Researcher: This site offers a binder a helical face where hydrophobic side chains lie among charged ones, and beside it strands and loops with backbone groups to pair. How does one nanobody satisfy both? The target is a DUF493 domain-containing protein from Flavobacteriaceae.

Target sequence: MLLFCLEMDKKTEEFYIRLKEELSTTSVWPSEYLYKFIVPTSPKKIEEVENAFDNIGAVIQTKQSKNAKYTSVSINVMMESPEHVIEKYIEVSSIEGIISL

Starting nanobody: EVQLVESGGGVVQPGGSLRLSCAASGFTFEFHAMHWVRQAPGKGPEWVSSIFPIGASTLYADSVKGRFTISRDNSKNTLYLQMNSLRPEDTALYYCARTNKDDDDVDELLGYSNYSSQGTLVTVSS

Structure prediction before any mutation:
């Protein structure tokens, strides 16, 4: 019975393939890229996101929601290629509760 | 031009269900986070739910968790909100919204819409 959908990893992989194509056709590379992440407010989770962008010249800002339940992490960084953009999304995807915008 | 058109609202008794739709155009729908925001009479906007493009992640306001389900159909450029076990306090005008990445504030990233137009009215009344 094929009622069970594609694995989460395969569905996510196909999404990244389409994202790579979109980025390739809509931008010239290298290009500055803006990441926006939302994590449950946690110094550890915020640090994990920030560490993924260490030593690549990223400008990082964080803000808490009014109830302090969530923190946004905004990252402006020069990216060499759509593949590099996607590598970072994959790198942070293991952080529990992370939301990528 | 970005356009978002809400539909599916109506009058329903407490305990009932409704499914809202939001038809989107003017942007590559699947790559954008989408949100439902509601405004009850005499109140400011209240974030309800969000769905994100990467990982199919969802978030819900505590007041709707377990009763509402956000979903999207990228092939139809349509956002949905399935609302079950409706209560009188769910009465509101419901808007869909797209994230504006220029905002840094979490509350604005989850709930402010520069592109919603009219909303769809949900009335829960016995």
């Amino acid at each position: 019975m094929l009622l069970f959908c594609l694995e989460m990893d395969k569905k996510t992989e196909e999404f990244y393939i389409r994202l790579k194509e979109e980025l390739s056709t809509t931008s010239v590379w290298p290009s500055e890229y803006l990441y926006k992440f939302i994590v449950p407010t946690s110094p550890k989770k915020i640090e994990e996101v920030e560490n993924a962008f260490d030593n690549i010249g990223a400008v990082i800002q964080t803000k808490q929601s009014k109830n302090a339940k969530y923190t946004s992490v905004s990252i402006n960084v020069m990216m060499e290629s759509p593949e590099h953009v996607i590598e970072k999304y994959i790198e942070v995807s293991s952080i529990e509760g992370i939301i990528s915008l | 031009e970005v356009q978002l058109v809400e539909s599916g609202g109506g009058v329903v008794q407490p305990g009932g269900s409704l499914r809202l739709s939001c038809a989107a155009s003017g942007f590559t729908f699947e790559f954008h986070a989408m949100h439902w925001v509601r405004q009850a009479p005499g109140k400011g906007p209240e974030w309800v739910s969000s769905i994100f493009p990467i990982g199919a992640s969802t978030l819900y306001a505590d007041s709707v968790k377990g009763r509402f389900t956000i979903s999207r159909d990228n092939s139809k450029n349509t956002l949905y909100l399935q609302m079950n076990s409706l209560r009188p306090e769910d009465t509101a005008l419901y808007y869909c919204a797209r994230t504006n990445k220029d905002d840094d504030d979490v509350d604005e990233l989850l709930g402010y819409s520069n592109y919603s137009s009219q909303g769809t009215l949900v009335t829960v009344s016995s």

Modeller: The structures and outcomes here are all computed, so real binding may differ. Residues are numbered sequentially along each chain, without an antibody scheme. Each variant is compared with the parent sequence, the best design at that point.

Researcher: Binder A56, in the second binding loop, has no stable contact with the target. With A56D, would you predict a stronger or weaker binder?

Modeller: Neither; predicted binding is comparable, and the edit is not kept. The aspartate forms a salt bridge with target K11, and binder L109 gains contact with target K36. An exposed charge pair may only just repay the cost of shedding water.

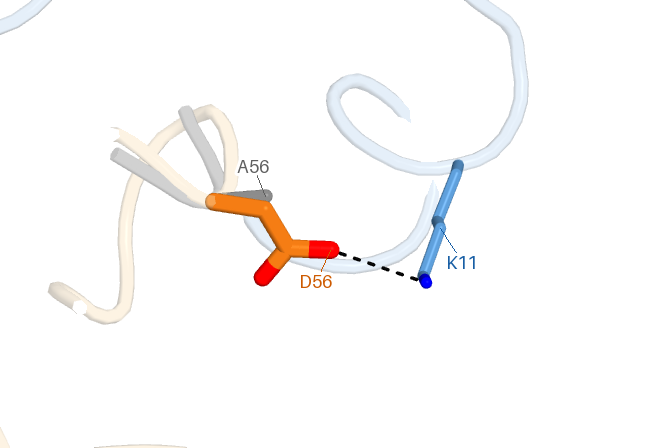
A56D beside target K11, with the old side chain gray, the new one orange and the target blue. Here and below, any dashes link polar atoms that lie close in one sampled model; the text follows the consensus of the predictions, so the two can differ.

Researcher: Binder F31, in the first loop, rests on target F15, R18, L19 and E22. In the third loop, binder K101 hydrogen-bonds to target L34, K36 and L101, and the backbone of binder D103 bonds to that same K36. What do F31K, K101D and D103Q together do to binding?

Modeller: They greatly weaken predicted binding and are dropped. No reliable bound arrangement emerges. Burying a charge at 31 or reversing one at 101 could each be costly, but this variant cannot apportion the blame.

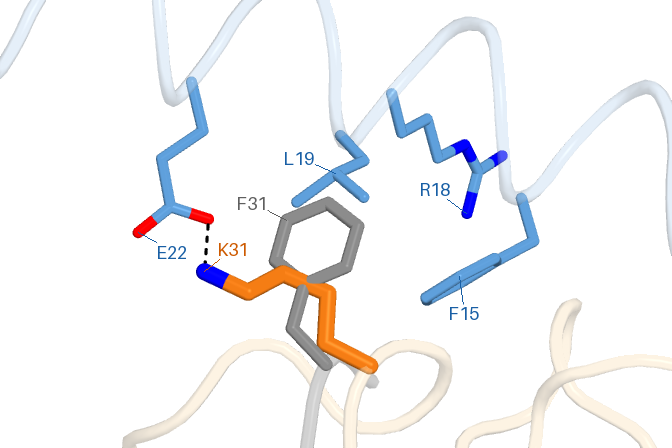
F31K with target F15, R18, L19 and E22.

Researcher: Binder G55 has no lasting partner on the target. If the parent sequence acquires G55D, which way would binding move?

Modeller: Probably nowhere; the prediction stays flat, and glycine remains. The aspartate finds no steady partner either, so its charge presumably stays in water.

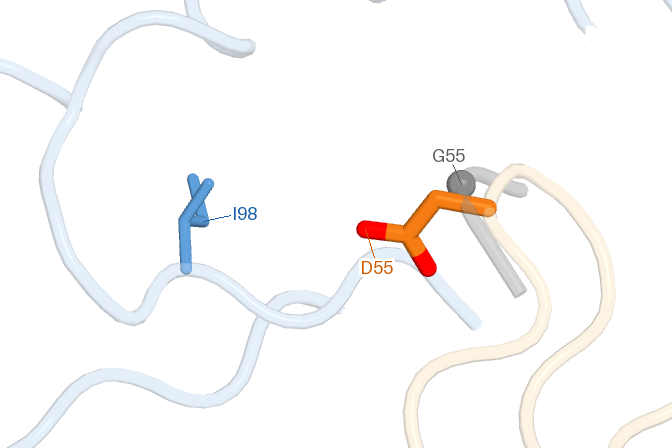
G55D with target I98.

Researcher: Return to binder F31, lying against the target helix around F15 and L19. Claim: the F31P variant binds better than the parent sequence. Agree or disagree?

Modeller: Disagree; it is predicted to bind far worse and is discarded. The binder can no longer be placed with confidence. Proline removes a broad hydrophobic surface and may also distort the loop.

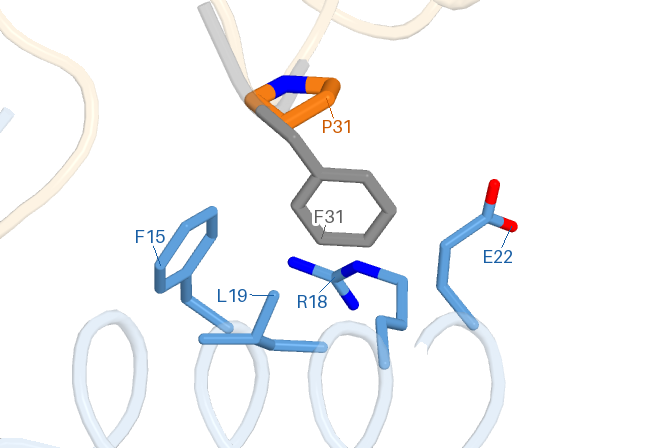
F31P with target F15, R18, L19 and E22.

Researcher: Binder V106, in the third loop, sits against target S65, Y70, T71 and S72. Could you tell me whether V106I makes a weaker binder?

Modeller: Not weaker, just equivalent in the prediction, so valine stays. Isoleucine keeps those contacts and reaches target I38, while binder D104 loses its backbone hydrogen bond to target S72. The gain and loss may cancel.

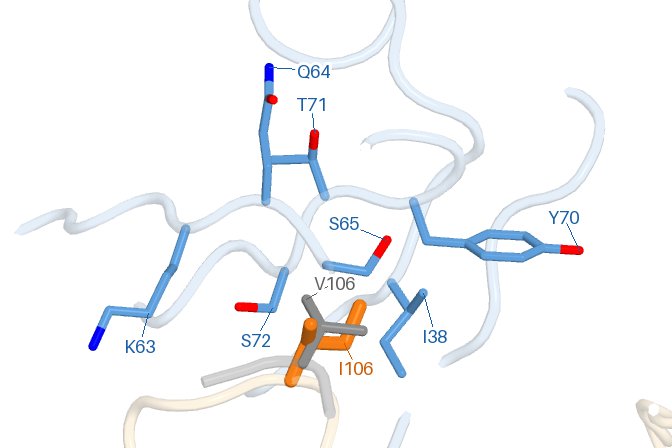
V106I among target I38, S65, Y70, T71 and S72.

Researcher: Binder I54, in the second loop, touches target F15, Y16, Y89 and S100. Would you call the I54S variant stronger or weaker?

Modeller: Neither; modelled binding is much as before, and isoleucine stays. Serine hydrogen-bonds to target T12 and touches T12 and F15. The interface also shifts: binder F52 leaves target I99 and L101 for F15, binder A33 meets target L101, binder W47 meets target Y70, and binder T28 loses its hydrogen bond to target E22. The new contacts may compensate for the lost hydrophobic bulk.

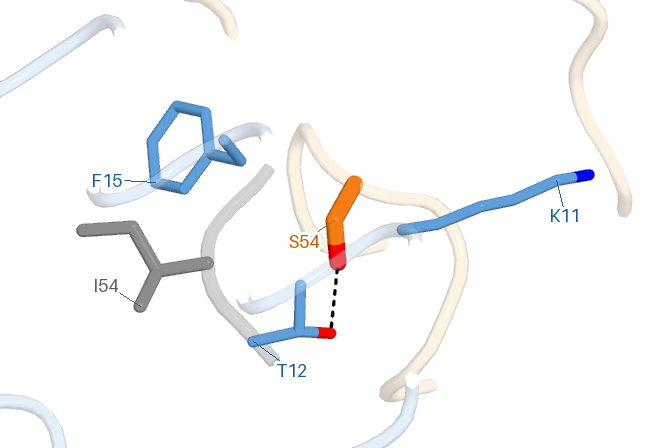
I54S with target K11, T12 and F15, the old binder laid onto the new pose.

Researcher: F31T replaces the binder ring that covers target F15, R18, L19 and E22 with threonine. What does that do to binding?

Modeller: It sharply weakens predicted binding, leaving no dependable complex, and is not kept. Threonine is probably too short and polar to cover that patch.

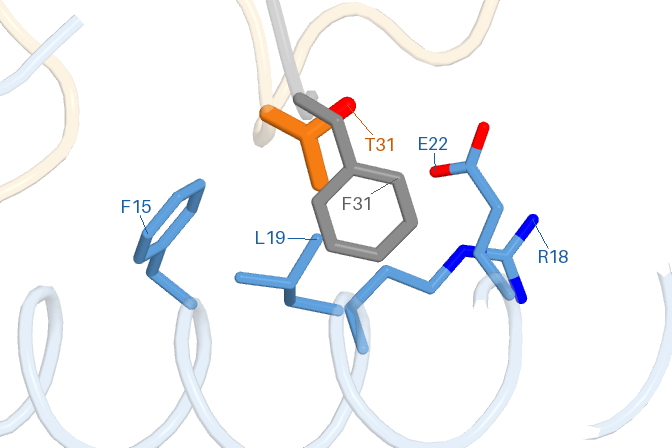
F31T with target F15, R18, L19 and E22.

Researcher: Target E22 is one of that ring's neighbours. If the parent sequence acquires F31R, which direction would binding move?

Modeller: Downward, most likely, and a long way, so the edit is dropped. The prediction settles on no trustworthy placement. Arginine could in principle pair with target E22, but it probably suits the hydrophobic F15 and L19 poorly, and the target's R18 carries a like charge.

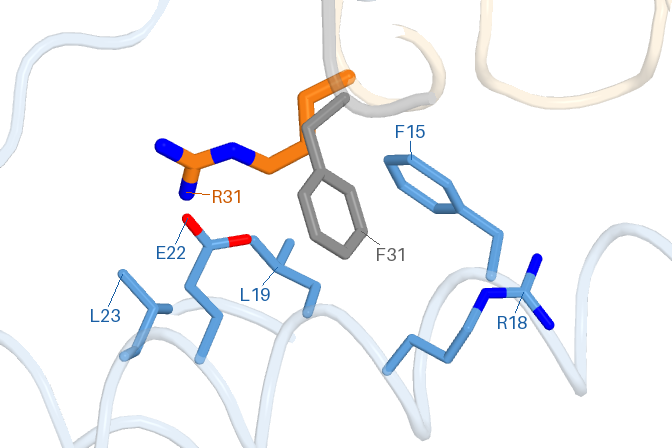
F31R with target F15, R18, L19, E22 and L23.

Researcher: The same ring also touches target R18. Claim: F31E makes a better binder. Do you agree?

Modeller: I disagree; expected binding is far worse, with no convincing bound structure, and phenylalanine stays. Since both charges fail, the position seems to need nonpolar contact with the helix, perhaps including the carbon stems of target R18 and E22.

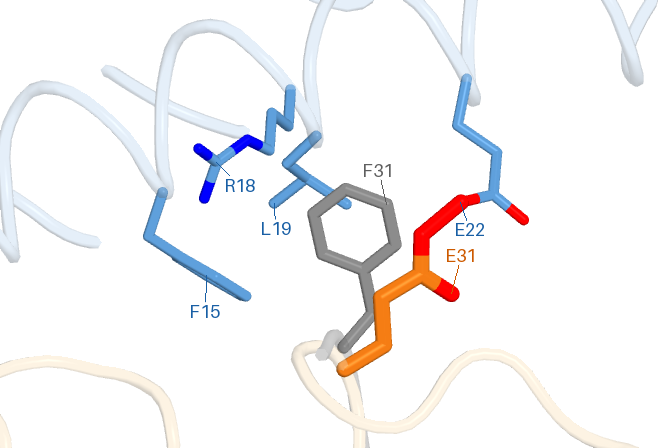
F31E with target F15, R18, L19 and E22.

Researcher: Binder E30 forms a salt bridge with target R18, binder F52 leans on target I99 and L101, and binder L110 grazes target I38. I wonder whether E30D, F52W and L110I together weaken binding.

Modeller: Yes, the variant is predicted to be much weaker, with no clear docking, and none of its edits is kept. Tryptophan may crowd the target's C-terminal end, or aspartate may fall short of the arginine, but no edit is isolated here.

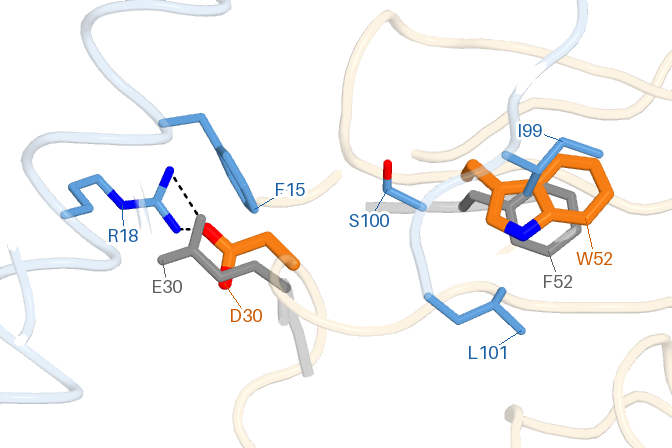
F52W and E30D with target F15, R18, I99, S100 and L101.

Researcher: Binder A33, at the end of the first loop, only brushes target L101. With A33G, would the result be stronger or weaker?

Modeller: Stronger, by prediction, and A33G enters the parent sequence. Glycine makes no stable target contact, and binder T28 loses its hydrogen bond to target E22, so the contacts do not explain the gain. Removing the methyl group might let the neighbouring loops settle more comfortably.

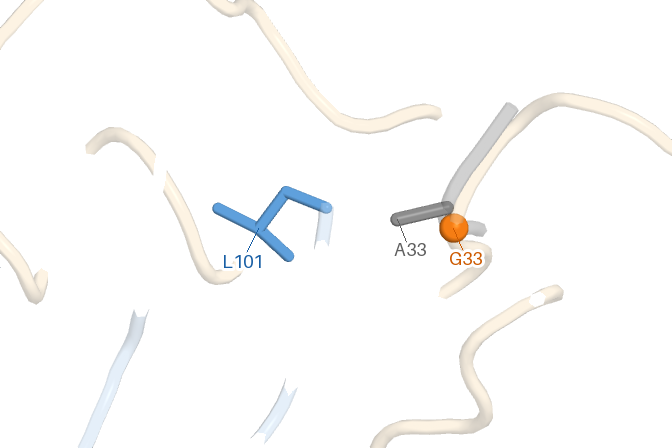
A33G with target L101.

Researcher: In this parent sequence, binder F31 still covers the target helix, binder D105 skims target K63, and binder V106 meets target S65, Y70, T71 and S72. What do F31L, D105T and V106P do to binding?

Modeller: They strengthen predicted binding, and all are carried forward. Leucine keeps contact with target F15, R18, L19 and E22, so an aromatic ring appears dispensable. Threonine lightly touches target K63, Q64 and S72. Proline retains valine's partners and adds target I38 and Q64.

Elsewhere, hydrogen bonds form from binder T28 to target E22, from the binder G55 backbone to target T12, and from binder K101 to the target L34 backbone. Binder D104 loses its bond to target S74, and binder D107 its packing against target K66. Proline may stiffen the loop in a fitting shape, but the credit belongs to the edits as a group.

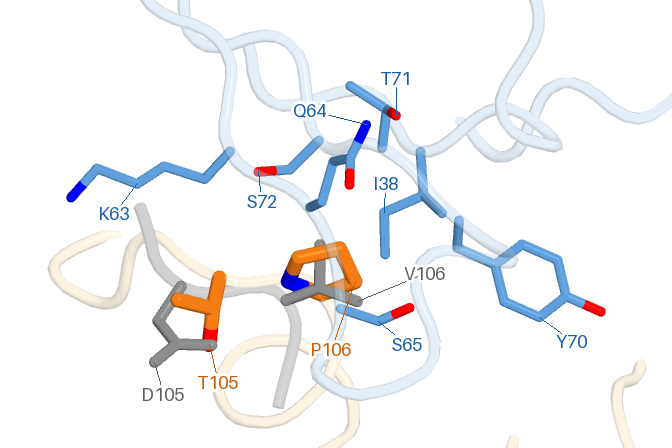
V106P and D105T with target I38, K63, Q64, S65, Y70, T71 and S72.

Researcher: Binder A56 still lacks a steady target contact. If the present parent sequence acquires A56D, where would binding move?

Modeller: Upward, the prediction says, and the edit is kept. Aspartate again forms a salt bridge with target K11, but now also nestles against it, while binder I54 gains contact with target T12. The same edit is neutral in the starting design, so the intervening edits may position this loop to make better use of the charge pair.

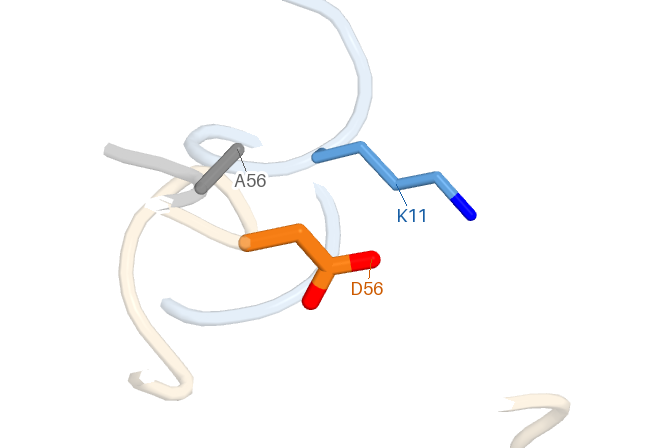
A56D with target K11.

Researcher: Binder P53, in the second loop, rests on target F15. Claim: P53L improves on the parent sequence. Agree or disagree?

Modeller: Disagree; it is predicted to bind worse, and proline stays. Leucine still touches target F15, so the contacts alone give no reason. The larger side chain may fit the space poorly.

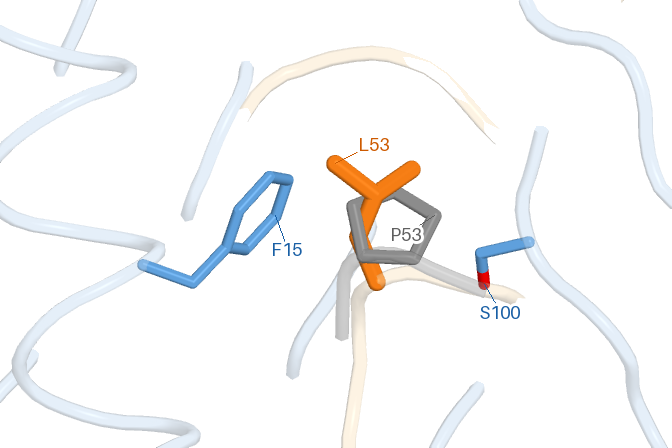
P53L with target F15 and S100.

Researcher: At that same contact with target F15, could you tell me whether P53A makes a weaker binder?

Modeller: Not weaker, just equivalent as modelled, so the parent sequence is unchanged. Alanine also touches target F15. Set beside leucine, this suggests that compactness matters more here than proline's rigidity.

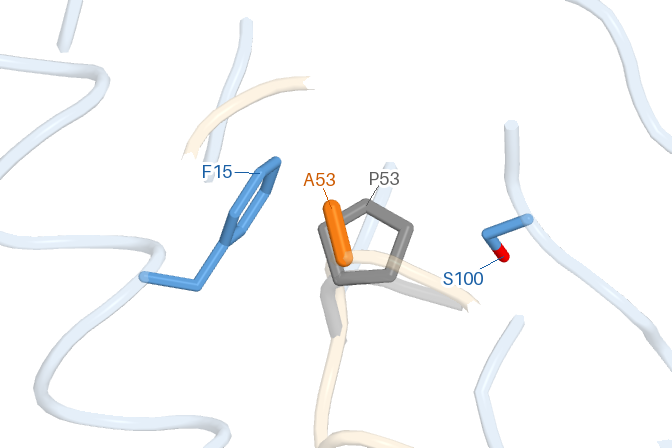
P53A with target F15 and S100.

Researcher: Binder E30 pairs its charge with target R18. Would you expect E30Q to give a stronger or weaker binder?

Modeller: Neither; computed binding is comparable, and glutamate stays. Glutamine gives up the salt bridge but lies against target R18, which binder T28 now touches too. That packing may make up for the lost charge pair.

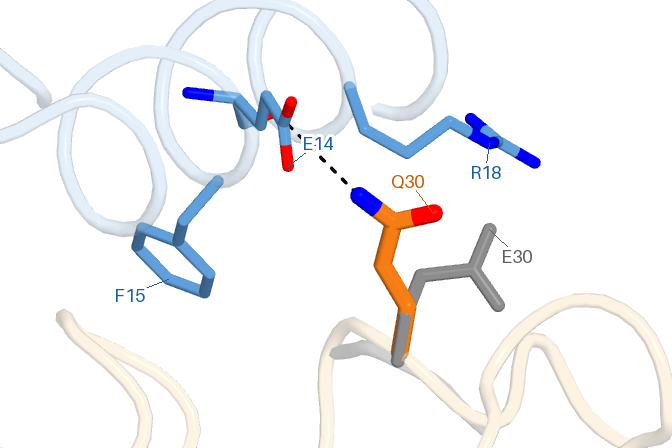
E30Q with target E14, F15 and R18.

Researcher: Which design comes out best overall?

Modeller: The one carrying F31L, A33G, A56D, D105T and V106P. It is predicted to bind far better than the start, and its interface is modelled with confidence.

Final nanobody: EVQLVESGGGVVQPGGSLRLSCAASGFTFELHGMHWVRQAPGKGPEWVSSIFPIGDSTLYADSVKGRFTISRDNSKNTLYLQMNSLRPEDTALYYCARTNKDDDTPDELLGYSNYSSQGTLVTVSS

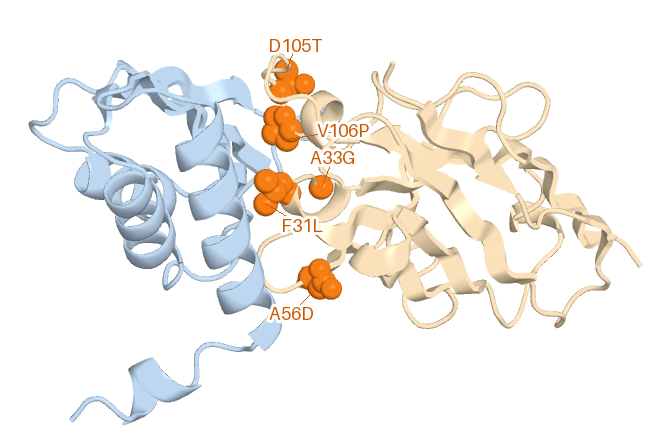
The final complex, with the target pale blue, the binder pale orange and side chains that differ from the start as orange spheres.

Researcher: So what does this target want from a binder?

Modeller: The predictions favor a sizeable hydrophobic side chain, leucine or phenylalanine, at binder 31 against target F15 and L19. Nearby they favor glycine at 33, a compact residue at 53 and, alongside the other retained edits, aspartate at 56 facing target K11. Binder F52 and I54 add hydrophobic cover, although serine is tolerated at 54, as is glutamine at 30.

Along the target's strands and loops, the favored design has binder P106 against target I38 and Y70, with binder L109 and L110 also on I38. Binder K101, D103 and D104 hold target K36 through hydrogen bonds and a salt bridge, and binder D107 bonds to the target K66 backbone, though none of these polar residues is tested alone.

The predictions argue against charge, threonine or proline at binder 31, and against leucine's bulk at 53. K101D, D103Q, E30D, F52W and L110I call for caution too, though each appears only within a combination predicted to bind far worse.